The target is a protein from Ignavibacteria annotated as a HlyD family type I secretion membrane fusion protein, and the sequence here may be just one domain of it.

Target sequence: MKILIVDDSARMRNMIKSMVRLKQKPQDTLEFFECSDGTDAINEYEKIHPDWLLMDIAMKNMNGLDASAIIKKRFPEAKIIIITNYDDAQFRLRALQSGIVHYILKENLNQIQEIINEPNLKRTF

The site pairs a helical face rich in methionine and leucine with neighbouring loops that offer charged side chains and backbone groups. The starting design is a helical minibinder of 78 residues.

Starting sequence: SLLEKIKDFYDYHKKMFPNKIRRLRRKLREAGRGGTEEGEEEVRRFRERQKVETVKDFLTNVAQLIERERLERRLRRQ

Folding the sequences together gives this model.
């Protein structure tokens, strides 16, 4: 399973990896790829074709909602989880309008593994 | 190291705890209850519950991390 993590904080990317690994068996194949900005995420998505894209919103050059919309338009099958500090109704609506049904607050990183293991679940609120 | 990973989980829970309180205060403010006696008592009760839940979550993460490390050590030696 290939997971692309896009967040401008190395500490946050490491915490996300740690949270995902806690629930994985050590012998299972799990491969992480990382970017620090939305512009890099688009290019890396094209190269890697990850099973999951974990995308922060607040980044310097291109925010994660804009990057996710571009990726979803080019790759409608893309599986994207927004992971953010912003509990904002307009951001949630923009994600949903781009076909993104997974929106997680950074205090709830335990929800990542629930989504990955249950991919047919509807959007988590 | 194991100790560094434990510290990372501690720092995560410590950093994220205030966000939950801020979100409750925002909801109360939007409902016209921010700063009222009833609103402040609700924040106080929620804070006490969240302290307990945060400690439980942290200890669960540490226990899982220790168990995963033990399993990984066995697999490398076999």
């Amino acid at each position: 399973m290939k997971i692309l993590i896009v967040d401008d904080s190395a500490r946050m990317r490491n915490m996300i990896k740690s949270m995902v690994r806690l629930k994985q068996k050590p012998q299972d194949t799990l491969e992480f790829f990382e970017c620090s900005d939305g512009t890099d995420a688009i290019n890396e998505y094209e190269k890697i074709h990850p099973d999951w894209l974990l995308m922060d919103i607040a980044m310097k050059n291109m925010n994660g909602l804009d990057a996710s919309a571009i990726i979803k338009k080019r790759f409608p099958e893309a599986k994207i989880i927004i992971i953010t500090n912003y509990d904002d109704a307009q951001f949630r609506l923009r994600a949903l309008q781009s076909g993104i049904v997974h929106y997680i607050l950074k205090e709830n990183l335990n929800q990542i593994q629930e989504i990955i293991n249950e991919p047919n679940l509807k959007r988590t609120f | 190291s194991l100790l560094e990973k434990i510290k990372d989980f501690y720092d995560y829970h410590k950093k994220m705890f205030p966000n939950k309180i801020r979100r409750l205060r925002r909801k109360l403010r939007e409902a016209g209850r921010g700063g009222t006696e009833e609103g402040e008592e609700e924040v106080r009760r929620f804070r006490e519950r969240q302290k307990v839940e945060t400690v439980k979550d942290f200890l669960t993460n540490v226990a899982q991390l220790i168990e995963r490390e033990r399993l990984e050590r066995r697999l490398r030696r076999q």

Every structure and outcome here comes from computation, not from an assay. Each design is made from, and compared with, the best one so far, which I call the parent.

Design 1 makes the replacements F9H, N19Q and Q64V. Binder Phe9 lies against target Met15, Ser18, Met19 and Leu22, while Asn19 grazes target Asn85 and Glu107, and Gln64 grazes target Leu22 and Lys23. On assessment, the binder is predicted to fall far short of the parent. No reliable pose emerges, so the contacts cannot say which replacement is responsible.

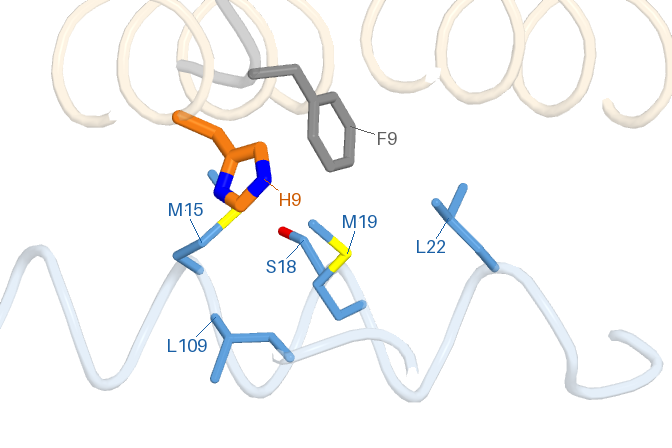
F9H overlaid on the parent's pose, with the old side chain gray, the new one orange, and target Met15, Ser18, Met19 and Leu22 blue. Throughout, dashed lines are the polar contacts of just the one model drawn; the text goes by what most predictions agree on, which may be fewer bonds.

Design 2 combines D11N, Q64R and L65Y. Binder Asp11 forms a salt bridge with target Arg11, and Leu65 rests on target Leu22, which Gln64 only brushes. With these replacements present, the binder's hold is expected to loosen sharply. Its placement becomes uncertain. Losing the charge pair or crowding target Leu22 could each contribute.

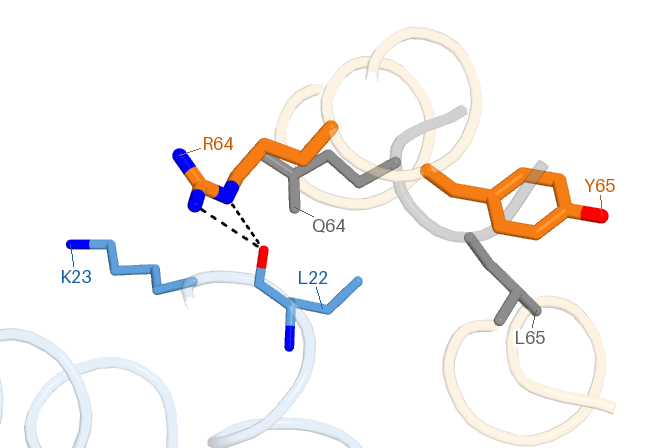
Q64R and L65Y beside target Leu22 and Lys23.

Design 3 pairs F9H with D57E. Binder Phe9 covers the target helix from Met15 to Leu22, whereas Asp57 has no lasting contact. This variant's predicted affinity rises above the parent's, and it becomes the new parent.

His9 keeps the phenylalanine's packing partners and adds a hydrogen bond to target Ser18. Glu57, a methylene longer than aspartate, reaches target Asn110, and binder Arg23 now also packs against target Glu107. Histidine plausibly suits a serine set among greasy residues because it is both flat and polar, although the credit belongs to the pair of replacements.

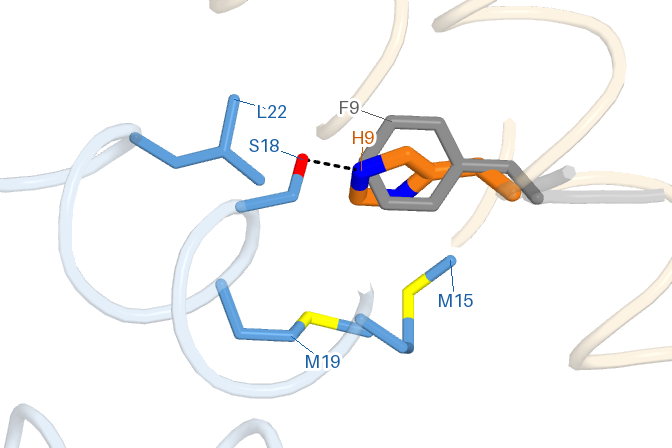
F9H with target Met15, Ser18, Met19 and Leu22.

Design 4 brings in Y12F, Q64L and R68F. Binder Tyr12 nestles among target Met15, Met19, Lys106, Glu107 and Leu109, hydrogen bonding to the backbone of the last three. In this parent, Arg68 bonds to the backbone of target Arg21 and Gln24, and Gln64 skims target Leu22 and Lys23. Per the model, binding moves steeply downward, and there is no dependable pose. Phenylalanine has neither a hydroxyl nor a guanidinium group, so lost backbone hydrogen bonds at either position are a likely cause.

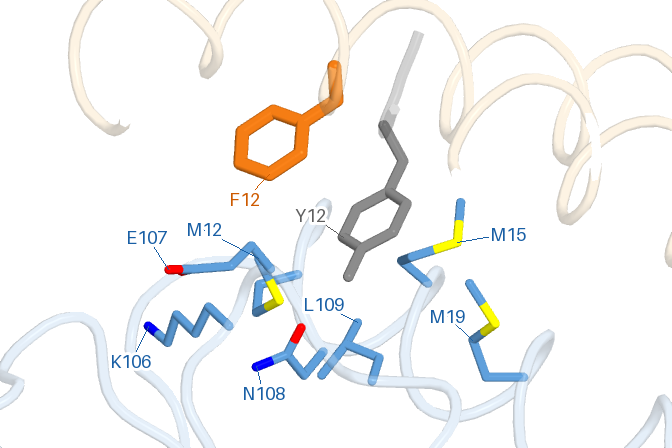
Y12F overlaid on the parent's pose, among target Met15, Met19, Lys106, Glu107 and Leu109.

Design 5 carries H13F, M16S and Q64V. Binder His13 makes no consistent contact, Met16 lies along target Lys106 and Glu107, and Gln64 sits at the edge of target Leu22 and Lys23. In terms of predicted binding, this is neither a gain nor a loss, so the parent stays.

Ser16 touches only target Glu107, and Val64 settles on target Leu22. Binder Tyr12 gains a backbone bond to target Asn108 and Asn19 packs against target Glu107, but His9 and Tyr12 leave target Met19, and Arg23 leaves target Asp87. These shifts may simply cancel.

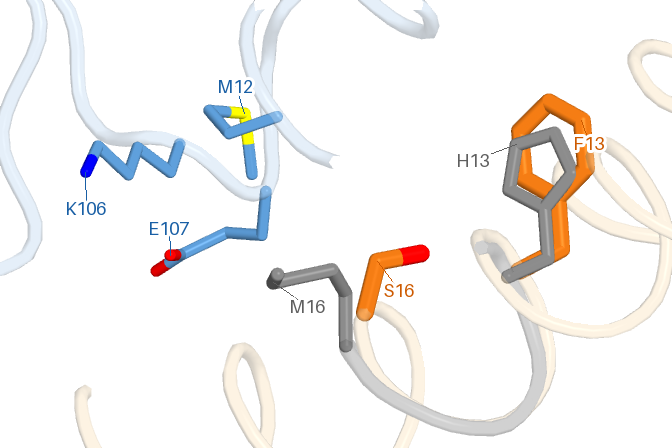
M16S and H13F with target Met12, Lys106 and Glu107.

Design 6 puts M16S with N19Q. Binder Met16 contacts target Lys106 and Glu107, and Asn19 lightly meets target Asn85 and Glu107. Once evaluated, the binder is predicted to do much worse than the parent, with no trustworthy pose. Design 5 accommodates Ser16, which casts suspicion on Gln19, but that design's other replacements may have compensated for the serine.

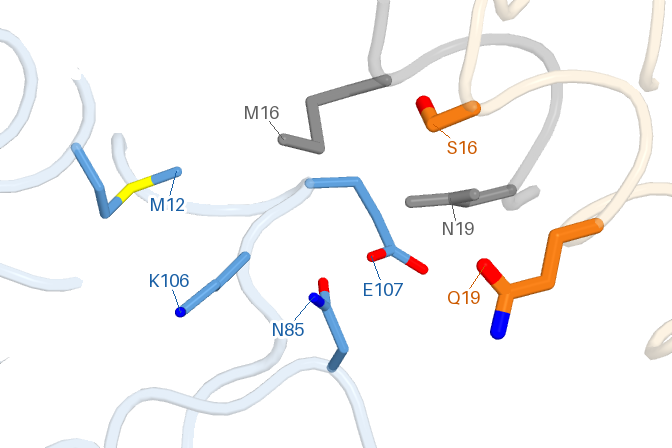
M16S and N19Q overlaid on the parent's pose, near target Asn85, Lys106 and Glu107.

Design 7 tries K20S, E57Q and L65F. Binder Lys20 leans on target Glu107, Glu57 on target Asn110, and Leu65 on target Leu22. Given these changes, the modelled grip weakens greatly, and the binder cannot be placed with confidence. Removing a positive side chain beside a glutamate could hurt, as could swapping leucine for a rigid ring.

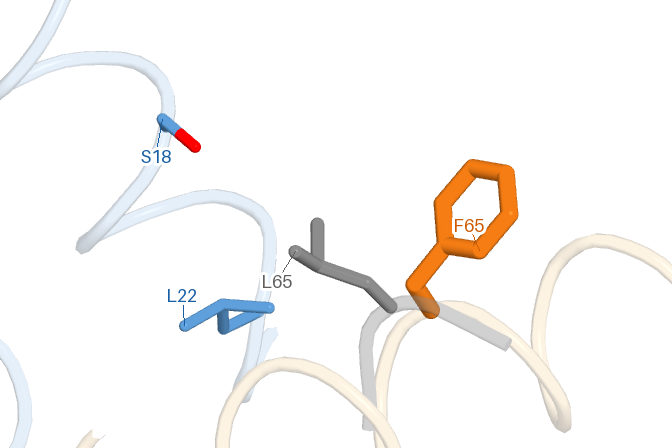
L65F overlaid on the parent's pose, near target Ser18 and Leu22.

Design 8 introduces D8N, Q64R and R68K. Binder Asp8 just reaches target Met15, Gln64 just reaches target Leu22 and Lys23, and Arg68 bonds to the backbone of target Arg21 and Gln24. The variant's computed affinity sinks far below the parent's, leaving the pose unresolved. Lysine may not bridge backbone groups as arginine does, and Arg64 may be repelled by target Lys23.

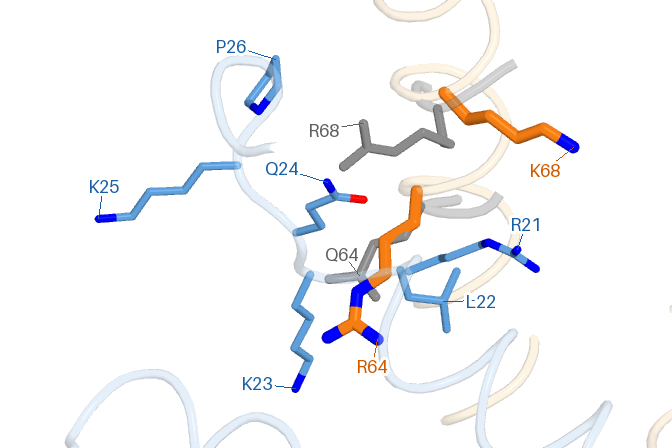
R68K and Q64R overlaid on the parent's pose, along target Arg21 through Pro26.

Design 9 makes D8E, H9L and N19R. Binder His9 packs on the target helix and bonds to its Ser18, while Asp8 grazes target Met15 and Asn19 grazes target Asn85 and Glu107. According to the model, binding drops a long way.

Arg19 gains a hydrogen bond to target Asn85 and a salt bridge to Glu107, and Glu8 stays marginal. However, Leu9 only skims target Met15 and Met19, and binder Tyr12 and Met16 both stop packing on target Lys106. The new polar contacts apparently cannot pay for a loosened centre.

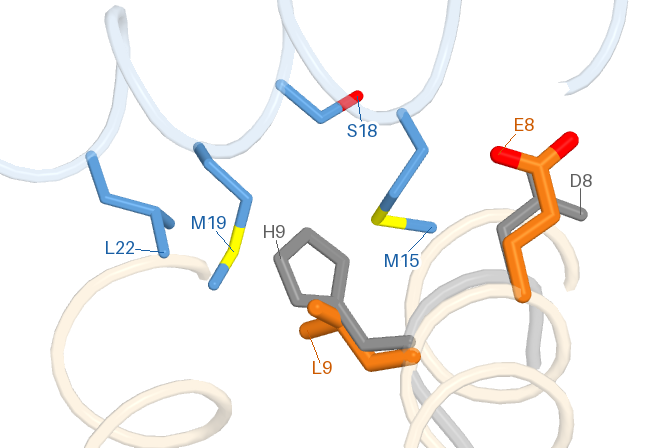
H9L and D8E with target Met15, Ser18, Met19 and Leu22.

Design 10 changes the second helix with N61M, R68S and L71F. Binder Asn61 touches target Leu22, Arg68 holds the backbone of target Arg21 and Gln24, and Leu71 brushes target Pro26. For predicted binding, this is a large step backward, and no clear pose remains. Serine is probably too short for the arginine's bonds, though the bulkier residues at 61 and 71 could also matter.

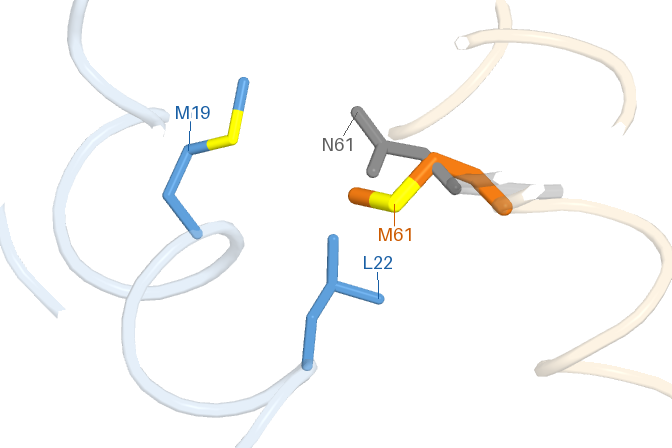
N61M overlaid on the parent's pose, near target Met19 and Leu22.

Design 11 combines N19G and R23K. Binder Arg23 bonds to the backbone of target Asn85, packs against Asp87, Leu105 and Glu107, and forms a salt bridge with that glutamate. Binder Asn19 sits at the fringe of the same patch. When assessed, the binder is predicted to underperform the parent badly.

Lys23 keeps the packing and salt bridge with target Glu107 but loses the rest, and Gly19 has no stable contact. Charge alone therefore seems insufficient, although glycine may also weaken the binder's helix.

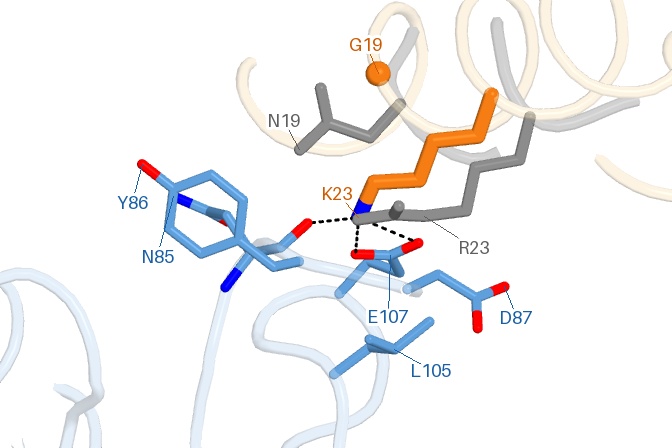
R23K and N19G with target Asn85, Asp87, Leu105 and Glu107.

Design 12 pairs L24K with Q64V. Binder Leu24 has no regular target partner, and Gln64 is in glancing contact with target Leu22 and Lys23. With both replacements in place, the hold is expected to stay about the same, and neither is carried forward. Binder Lys24 remains off the interface, while Val64 packs against target Leu22, a contact that brings no evident gain here.

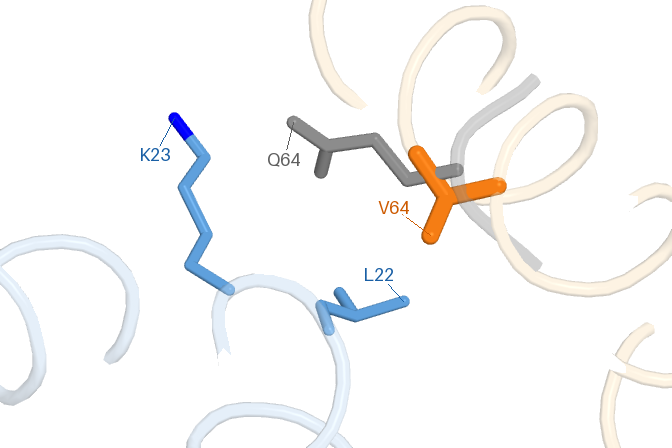
Q64V beside target Leu22 and Lys23.

Design 13 carries Y12H and R68F. Binder Tyr12 spans the target's Met15 and Met19 and the backbone around its Glu107, and Arg68 bonds to the backbone of target Arg21 and Gln24. Predicted affinity falls far below the parent's, without a credible pose. Histidine can form hydrogen bonds but may lack tyrosine's reach, and the Phe68 side chain cannot replace the arginine's bonds.

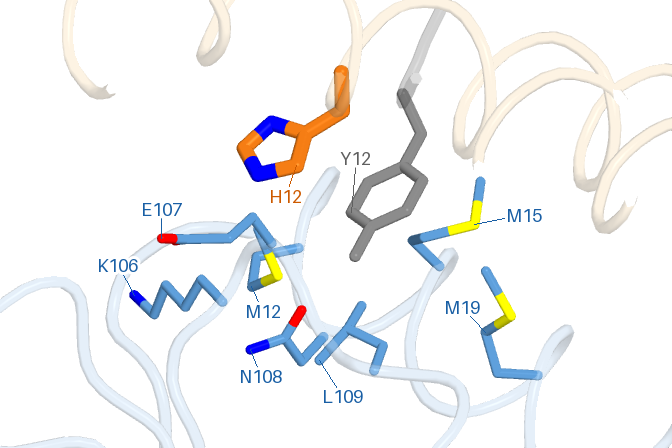
Y12H overlaid on the parent's pose, among target Met15, Met19, Lys106, Glu107 and Leu109.

Design 14 shortens two side chains through M16S and Q64A. Binder Met16 rests on target Lys106 and Glu107, and Gln64 skirts target Leu22 and Lys23. In the model, binding moves sharply downward and the pose is uncertain. The contrast with design 5 suggests that Ser16 needs support, perhaps from Phe13 or Val64, though Ala64 could carry its own cost.

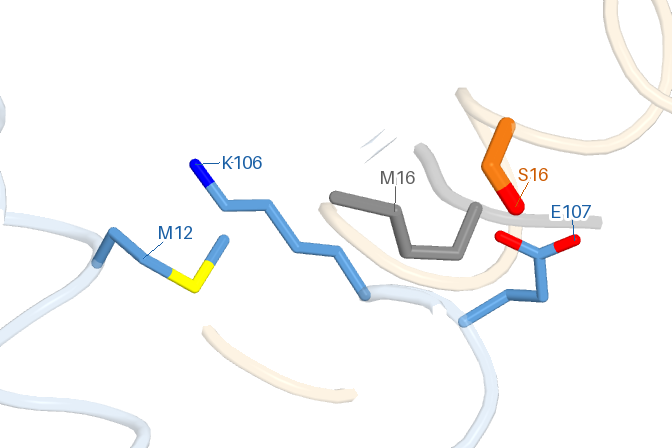
M16S overlaid on the parent's pose, near target Met12, Lys106 and Glu107.

Design 15 makes R23K and R68P. Binder Arg23 engages target Asn85, Asp87, Leu105 and Glu107, and Arg68 engages the backbone of target Arg21 and Gln24. As far as computed binding goes, this is a major setback, with no settled pose. Both arginines' backbone bonds are probably compromised, and proline may distort the second helix as well.

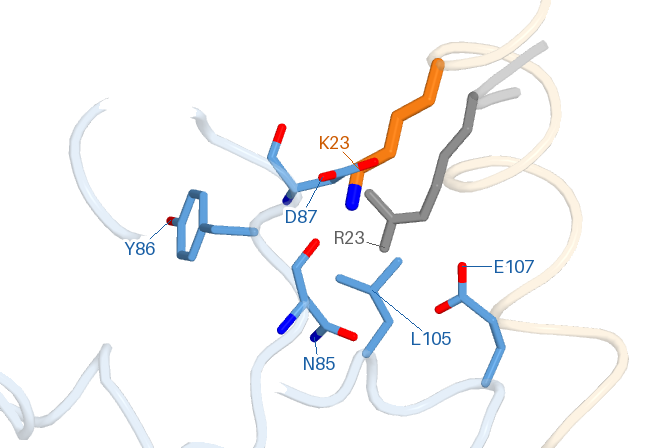
R23K overlaid on the parent's pose, near target Asn85, Asp87, Leu105 and Glu107.

Design 16 tries K20I, R23Y and L71V. Binder Lys20 and Arg23 both contact target Glu107, with the arginine also reaching target Asn85, Asp87 and Leu105, while Leu71 grazes target Pro26. On evaluation, the binder is predicted to trail the parent by a wide margin. No pose is reliable, but removing two positive charges from opposite an acidic patch is a plausible cause.

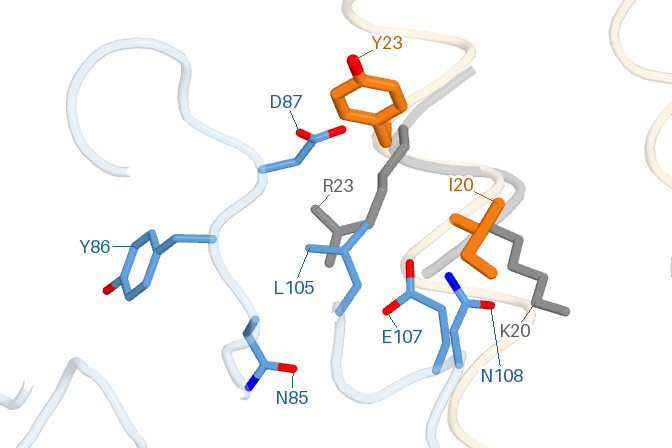
R23Y and K20I overlaid on the parent's pose, near target Asn85, Asp87, Leu105 and Glu107.

Design 17 combines K56R, Q64V and L71E. Binder Lys56 has no persistent contact, Gln64 brushes target Leu22 and Lys23, and Leu71 brushes target Pro26. With all three replacements present, the hold is predicted to tighten, and this design becomes the parent.

Val64 packs against target Leu22, a sensible hydrophobic match, while neither Arg56 nor Glu71 consistently touches the target. The same valine contact brings no net gain in designs 5 and 12, so the contacts do not fully explain the improvement.

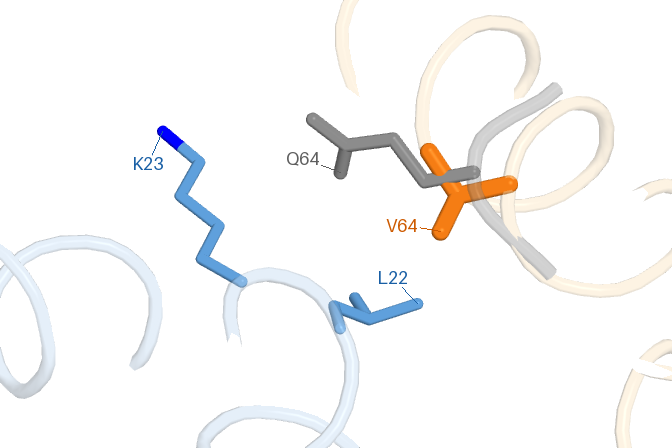
Q64V with target Leu22 and Lys23.

Design 18 introduces E57A and R68Y. Binder Glu57 touches target Asn110, and Arg68 still bonds to the backbone of target Arg21 and Gln24. The variant's modelled affinity sinks far beneath the parent's, and its position is poorly defined. Alanine probably cannot reach target Asn110, and tyrosine may be a poor substitute for arginine's several hydrogen bond donors.

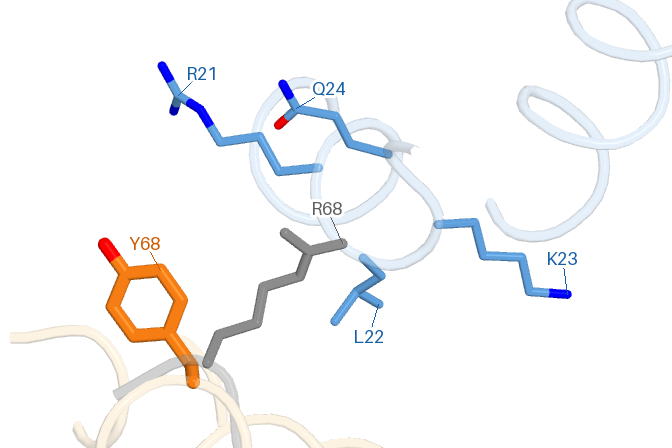
R68Y overlaid on the parent's pose, along target Arg21 through Gln24.

Design 19 pairs R23K with N61M. Binder Arg23 ties together target Asn85, Asp87, Leu105 and Glu107, and Asn61 lies against target Leu22. Per the model, binding declines steeply, with no convincing pose. The narrower contacts of lysine in design 11 offer a likely reason, though Met61 may contribute.

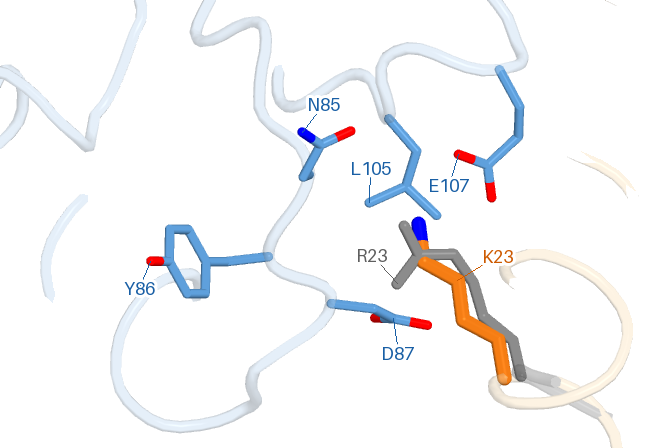
R23K overlaid on the parent's pose, beside target Asn85, Tyr86, Asp87, Leu105 and Glu107.

The best overall is design 17, which carries F9H, K56R, D57E, Q64V and L71E. It is predicted to bind far better than the starting design, and its interface is modelled with confidence.

Final sequence: SLLEKIKDHYDYHKKMFPNKIRRLRRKLREAGRGGTEEGEEEVRRFRERQKVETVREFLTNVAVLIEREREERRLRRQ

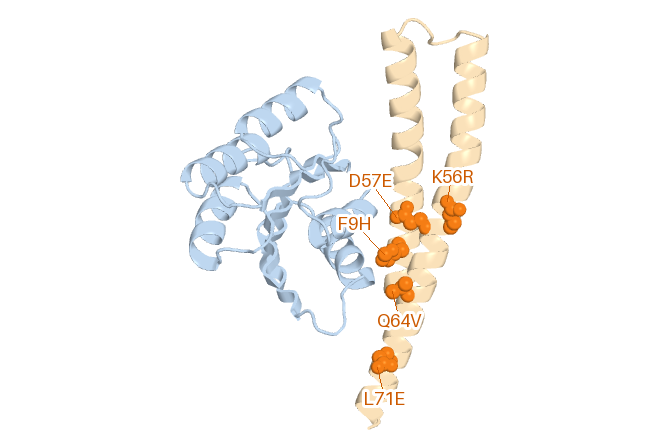
The whole final complex, with the target pale blue, the binder pale orange and the side chains that differ from the start as orange spheres.

So what does this target want? On the binder's first helix, the predictions favor rings that both pack and hydrogen bond: His9 against the target's Met15, Met19, Leu22 and Ser18, and Tyr12 reaching from those methionines to the backbone of target Lys106, Glu107 and Leu109. Around target Glu107 they favor long side chains and positive charge, supplied by binder Met16, Lys20 and Arg23. Binder Arg23 and Arg26 also bond to the backbone of target Asn85 and Asp87, respectively.

On the second helix, they favor modestly sized residues around target Leu22, namely binder Asn61, Val64 and Leu65. These are flanked by Glu57, which reaches target Asn110, and Arg68, which holds the backbone of target Arg21 and Gln24.

The predictions argue against replacing binder Tyr12, Arg23 or Arg68, even with close relatives. They also disfavor designs with leucine at binder position 9, a replacement for Asn19, methionine at 61, arginine at 64 or an aromatic at 65, and they tolerate serine at 16 only alongside Phe13 and Val64. Every design changes several residues, so these warnings rest on combinations, but the most consistent one is to avoid giving up side chains that hydrogen bond to the target's backbone.